# Designing a minibinder for an OmpR/PhoB-type domain

The target is an OmpR/PhoB-type domain-containing protein from Chloroflexota.

Target sequence: MMNEKIAKSPLSLRRSKVFTTSDGEVVIDLKRYRVTVRGEIVRLTPMEFRLLSALVRRAGQVVPHKTLLTEVWGPEYVDKTHYLKLYIRYLRRKIEKDPSKPRYILTKWGVGYYFKP

Starting binder: MTEQEVKTELYENAREGDAGRSKAMIEELGYSEDSDNPEHAFLAMLGLSIHPLLSRGEFPEEPLEYLESLVA

In silico complex, binder last:
Amino acid sequence: MMNEKIAKSPLSLRRSKVFTTSDGEVVIDLKRYRVTVRGEIVRLTPMEFRLLSALVRRAGQVVPHKTLLTEVWGPEYVDKTHYLKLYIRYLRRKIEKDPSKPRYILTKWGVGYYFKP
Amino acid sequence: MTEQEVKTELYENAREGDAGRSKAMIEELGYSEDSDNPEHAFLAMLGLSIHPLLSRGEFPEEPLEYLESLVA
């Protein structure tokens, strides 16, 4: 279940959207919490989806480790980088064709992660 | 079982390649990957999803190294 404590801004409430990667292979439905990869539905847990959503809403921008930790898990988890690293690896397993050579969920070493549209 | 004991057992099961034991333990404890408790969700992820993959050689060893750091 999605964490209902995430505050909504008035501007963010006016849009629920399906995001499709430029190659057409990954479709992310933020309203229905659903991801389709190469034509197949991929089930994500609420925490996995929260992490993916945080990256997708900022597609093309590097999101720092601490920003992701705070947004996805909360401010008390800002030092739990192992949560972030393992969830990123697991997301790649579900979304990337080859998780060792990611095309969508990318690392900026020493800074954070980003989603390539 | 304490959370530290859970972490220790997950580590030992992963070293021995016994993903079924990890799965059974997580299910008996009632932990869920969908939990609102981040620690329970994380431990469930390790026991239900990552350990079976490690047992089949399908995941890098970093999760095992991480588990080792938890039991140190």

All structures and binding outcomes here are computed, not measured.

## Trial 1: M45K/S49E/P52F

In the binder's third helix, M45 rests against target L86 and Y87, S49 hydrogen-bonds to target Y90, and P52 makes no lasting contact. Substituting all three gives a predicted gain, and this becomes the baseline.

The pose shifts. K45 keeps methionine's contacts, reaches Y90 and pairs with target E48. E49 retains the Y90 hydrogen bond and forms salt bridges with target R89 and R93, while F52 leans on R93. Matching the target's charges probably helps, though the contributions cannot be separated.

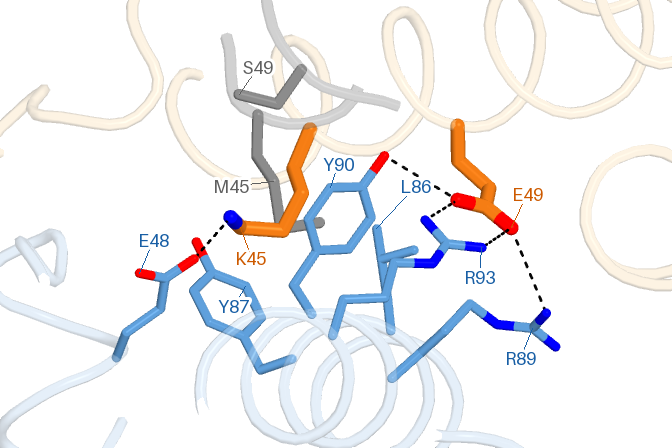
M45K/S49E near target E48, Y90, R89 and R93, with old side chains gray, new ones orange and target residues blue. Dashes in these pictures mark polar contacts in a single prediction; only those that persist from model to model count as bonds in the text.

## Trial 2: F52Y/S69E

Binder F52 lies against target R93, and S69, in the fourth helix, has no regular partner. The variant is predicted to bind better and is carried forward.

Y52 stays on R93, and E69 pairs with target K85. Elsewhere, binder E3 and K7 gain hydrogen bonds to target Y83 and H82, while binder E62 loses its salt bridge to R89. The added polar contacts may outweigh the losses.

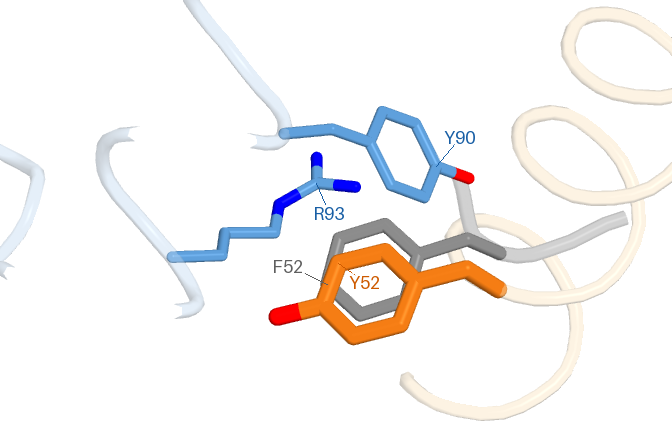
F52Y beside target Y90 and R93.

## Trial 3: E3F/E39Y/E49F

Binder E3 hydrogen-bonds to target Y83, E39 grazes target Y77 and Y83, and E49 engages target Y90, R89 and R93. Making all three aromatic brings a large predicted loss, so the baseline stays.

The binder docks differently, with F49 against target H82, Y83 and L86, and F3 and Y39 unengaged. Removing the carboxylate between the arginines plausibly releases the earlier pose.

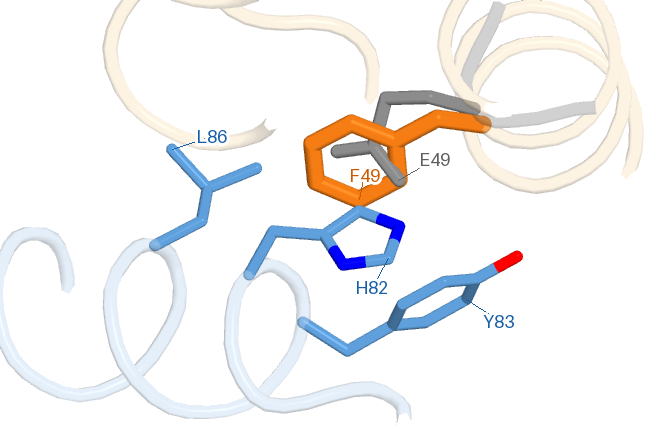
E49F with target H82, Y83 and L86, the old binder laid onto the new pose.

## Trial 4: F42L/L46M/L53I

In the binder's third helix, F42 covers target H82, Y83 and L86, while L46 and L53 only brush target L86 and R89, respectively. This variant is predicted to bind much worse and is dropped.

No reliable binding arrangement emerges. Leucine may be unable to replace the broad ring of F42, although the other substitutions could also disturb the helix's packing.

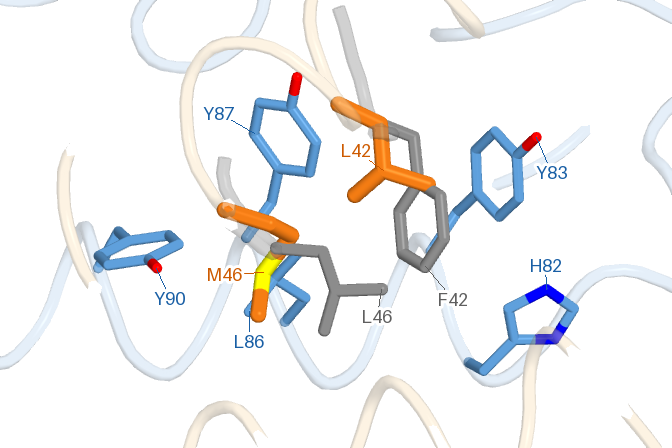
F42L/L46M near target H82, Y83 and L86.

## Trial 5: P63E/Y66F

In the binder's fourth helix, P63 has no persistent contact, and Y66 touches and hydrogen-bonds to target R89. The pair yields a predicted gain and joins the baseline.

E63 now forms a salt bridge with R89, and F66 lies across target K85, L86 and R89. The work seems well divided: a carboxylate meets the arginine's charge, and a nonpolar ring covers leucine and the aliphatic stems of the basic residues.

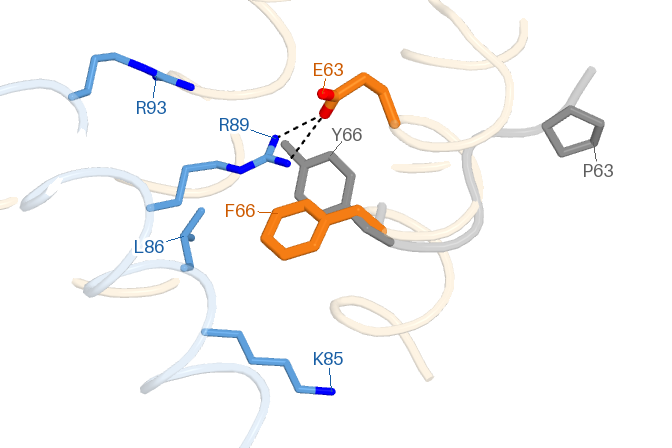
P63E/Y66F beside target K85, L86 and R89.

## Trial 6: E33D/F66R

Binder E33, in a loop, touches target T45 and sits near the like-charged target E48. Binder F66 covers target K85, L86 and R89. The result is a large predicted loss, and neither substitution is kept.

In a different pose, D33 hydrogen-bonds to target Y90, and R66 lies by target Y33 and R34. Arginine is probably unwelcome between K85 and R89.

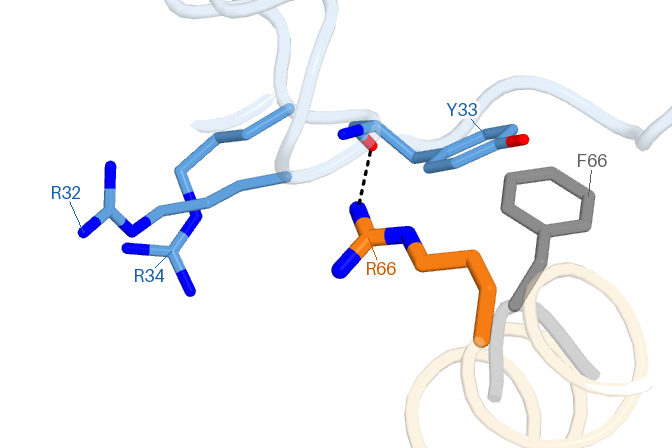
F66R near target R32, Y33 and R34, the old binder laid onto the new pose.

## Trial 7: K7P/E39Q

Binder K7, in the first helix, hydrogen-bonds to target H82, and E39 skims target Y77 and Y83. Predicted binding is much worse, leaving the baseline unchanged.

The complex cannot be modelled with confidence. Proline cannot donate that hydrogen bond and tends to break helices, making it the likelier cause, though E39Q is not tested alone.

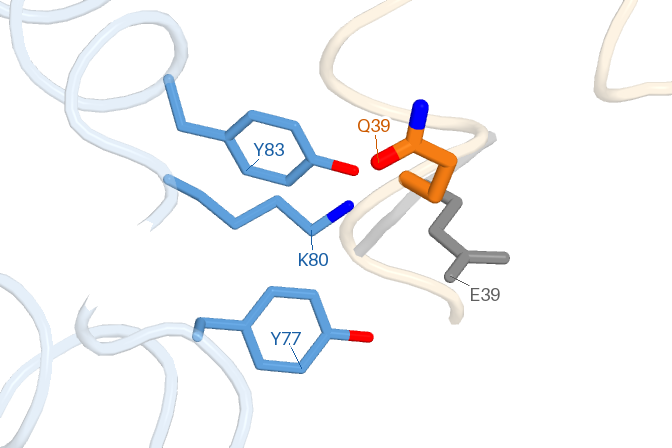
E39Q near target Y77, K80 and Y83, the variant laid onto the earlier pose.

## Trial 8: G47A/H51G

Neither G47 nor H51, in the binder's third helix, makes lasting contact with the target. The variant is predicted to bind better and becomes the baseline.

The new residues also stay off the target, though binder E69 now nestles against target K85. The contacts do not really explain the gain; an effect on the binder's own fold is possible.

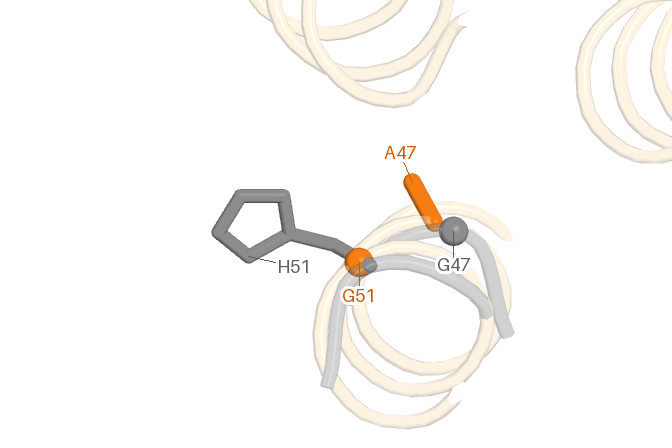
G47A/H51G, with no target residue close enough to draw.

## Trial 9: E3M/E33L

Binder E3 now pairs with target K80 as well as hydrogen-bonding to Y83, and binder E33 touches target T45 near E48. Making both hydrophobic produces a large predicted loss, and the variant is discarded.

No dependable pose is found. Any relief of repulsion from E48 is apparently insufficient, perhaps because methionine cannot reproduce E3's polar contacts.

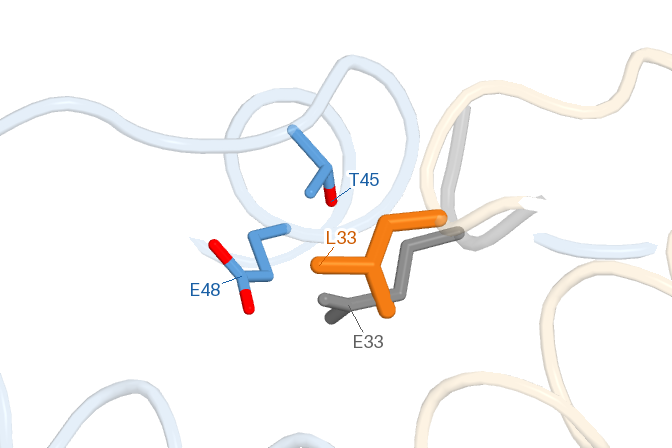
E33L beside target T45 and E48.

## Trial 10: E39D/F66M

Binder E39 lies at the edge of target Y77 and Y83, while F66 spans target K85, L86 and R89. This pair is predicted to bind worse and is set aside.

D39 hydrogen-bonds to both tyrosines, but M66 touches only target H82, and binder E3 loses K80 and Y83. The new bonds seem not to repay those losses.

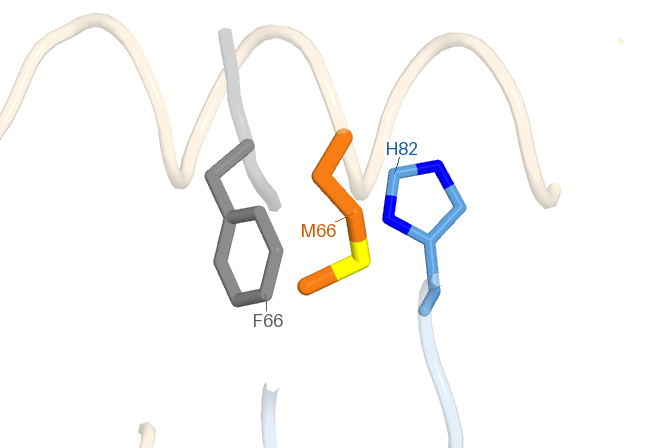
F66M near target H82, the old binder laid onto the new pose.

## Trial 11: D34Y/E39F

Binder loop residue D34 pairs with target R43 and rests on target P46; E39 grazes target Y77 and Y83. A large predicted loss follows, so the baseline stands.

Y34 touches target T45 and P46 without the salt bridge, F39 remains peripheral, and binder K7 loses target H82. Aromatic bulk appears a poor exchange for the charge pair.

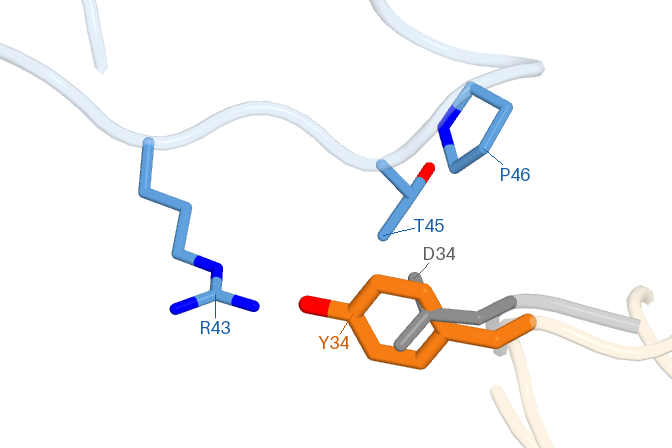
D34Y beside target R43, T45 and P46.

## Trial 12: F66W/E69P

Binder F66 sits on target K85, L86 and R89, and E69 pairs with K85. The variant is predicted to bind much worse and is not retained.

W66 keeps the same partners, but P69 makes no contact, and neighboring binder L70 leaves L86. Proline probably costs both the salt bridge and the helix's shape near its end.

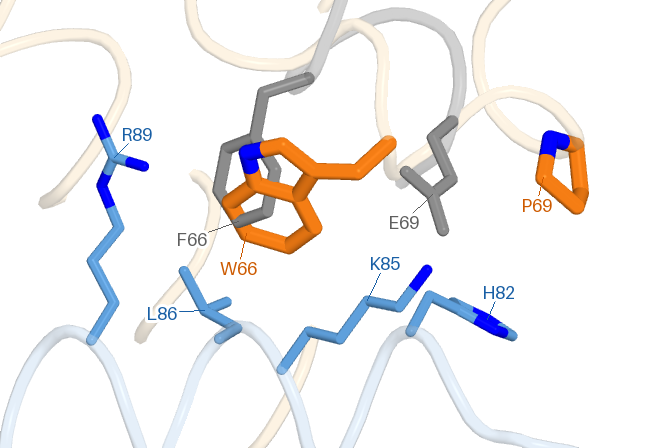
F66W/E69P near target K85, L86 and R89.

## Trial 13: D34Q/F42V/L70S

Binder D34 pairs with target R43, while F42 and L70 share target H82 and L86, with F42 also on Y83. Together the substitutions cause a large predicted loss and are dropped.

Q34 touches only target T45, V42 only Y83, and S70 scarcely reaches H82. Binder E3 also loses target K80. Lost charge pairs and thinner hydrophobic coverage may both contribute.

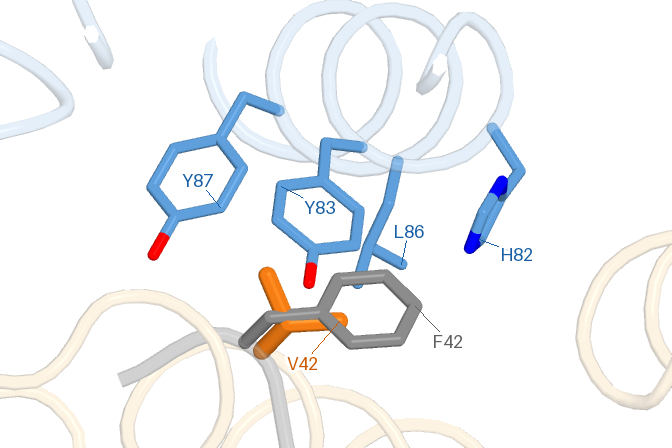
F42V beside target H82, Y83 and L86.

## Trial 14: Y52F/E63W

Binder Y52 leans on target R93, and E63 pairs with target R89. Predicted binding is much worse, and the baseline holds.

F52 still meets R93, and W63 lies against target L86 and R89, but the salt bridge is gone. Binder E3 loses target K80 and Y83, and binder K7 approaches the like-charged K80. Extra nonpolar contact seemingly cannot offset the poorer electrostatics.

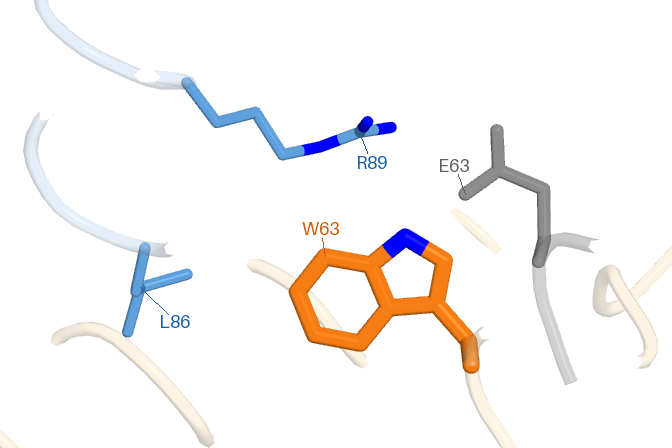
E63W beside target L86 and R89.

## Trial 15: F42M/F66W

The binder's F42 and F66 share target L86, with F42 also on H82 and Y83, and F66 on K85 and R89. Replacing both gives a large predicted loss, so both phenylalanines stay.

M42 gives up H82, and W66 moves toward it, leaving K85 and R89. Binder E39 gains hydrogen bonds to target Y77 and Y83 as E3 loses its contacts. Shape seems to matter here beyond hydrophobicity.

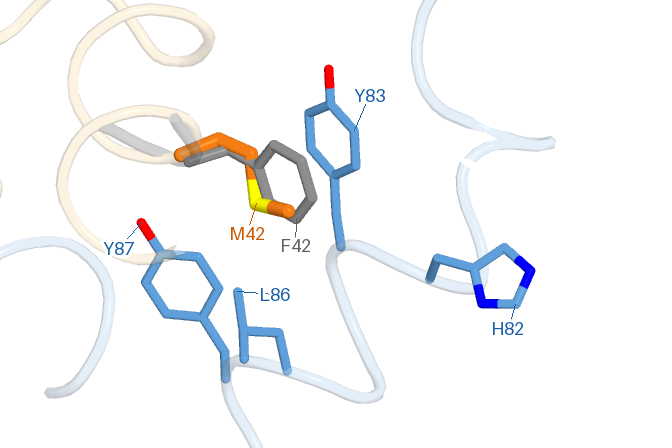
F42M near target H82, Y83 and L86.

## Trial 16: F42Y/L70V

Binder F42 contacts target H82, Y83 and L86, and L70 contacts H82 and L86. This variant is predicted to bind much worse and is discarded.

Y42 keeps its partners, but V70 no longer reaches L86, and binder K7 and F66 lose target H82 and K85, respectively. The added hydroxyl or the shorter valine could each loosen the fit.

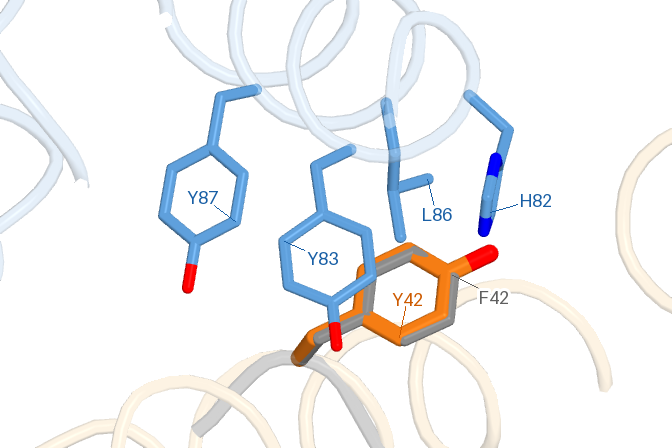
F42Y beside target H82, Y83 and L86.

## Trial 17: K45W/E69Y

Binder K45 runs along target L86, Y87 and Y90 and pairs with E48, while E69 pairs with target K85. The outcome is a large predicted loss, leaving the baseline in place.

No credible complex results. Neither aromatic can form a salt bridge, and tryptophan may be too bulky for lysine's site.

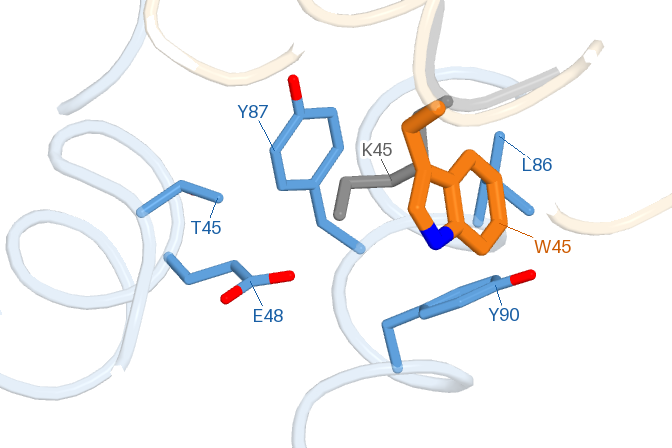
K45W near target E48, Y87 and Y90, the variant laid onto the earlier pose.

## Trial 18: K45E/Y52F

Binder K45 pairs with target E48, and Y52 rests against target R93. The variant is predicted to bind much worse and is not kept.

The pose becomes too uncertain to interpret. Since earlier designs dock with F52, the likelier cause is the charge reversal, which would set E45 against E48.

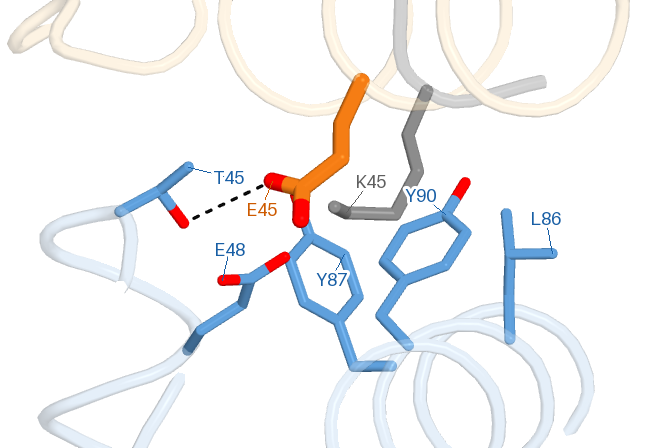
K45E near target E48, Y87 and Y90.

## What this target wants from a binder

The best design, from trial 8, carries M45K/G47A/S49E/H51G/P52Y/P63E/Y66F/S69E. It has a confidently modelled interface and is predicted to bind much better than the start.

Final binder: MTEQEVKTELYENAREGDAGRSKAMIEELGYSEDSDNPEHAFLAKLALEIGYLLSRGEFPEEELEFLEELVA

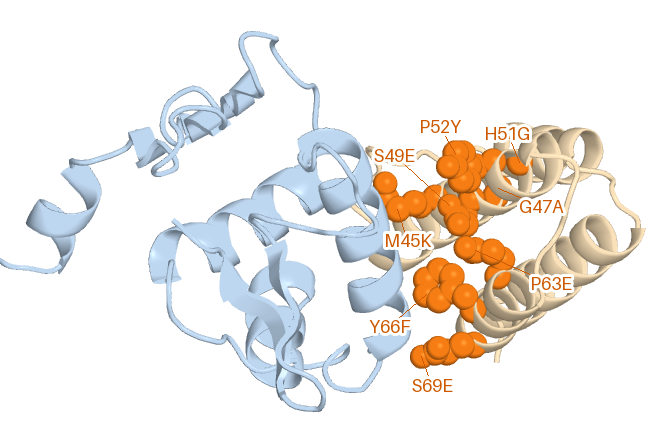
The final complex, target pale blue and binder pale orange, with side chains that differ from the start as orange spheres.

The predictions favor a hydrophobic center surrounded by matched charges, although substitutions always come in groups, so individual roles are inferred. Binder F42, F66 and L70 cover the patch around target H82, Y83 and L86. Binder K45 offers a long aliphatic stem to target Y87 and Y90 and a positive tip to E48.

The target's basic residues favor acidic partners: binder E49 for R89 and R93, E63 for R89, E69 for K85, E3 for K80 and D34 for R43. At the edges, binder Y52 lays a ring against target R93, and K7 hydrogen-bonds to target H82.

The predictions argue against trading these salt bridges for hydrophobic bulk, resizing the central side chains, placing an acid at binder position 45 or a base at 66, and introducing proline into the contacting helices.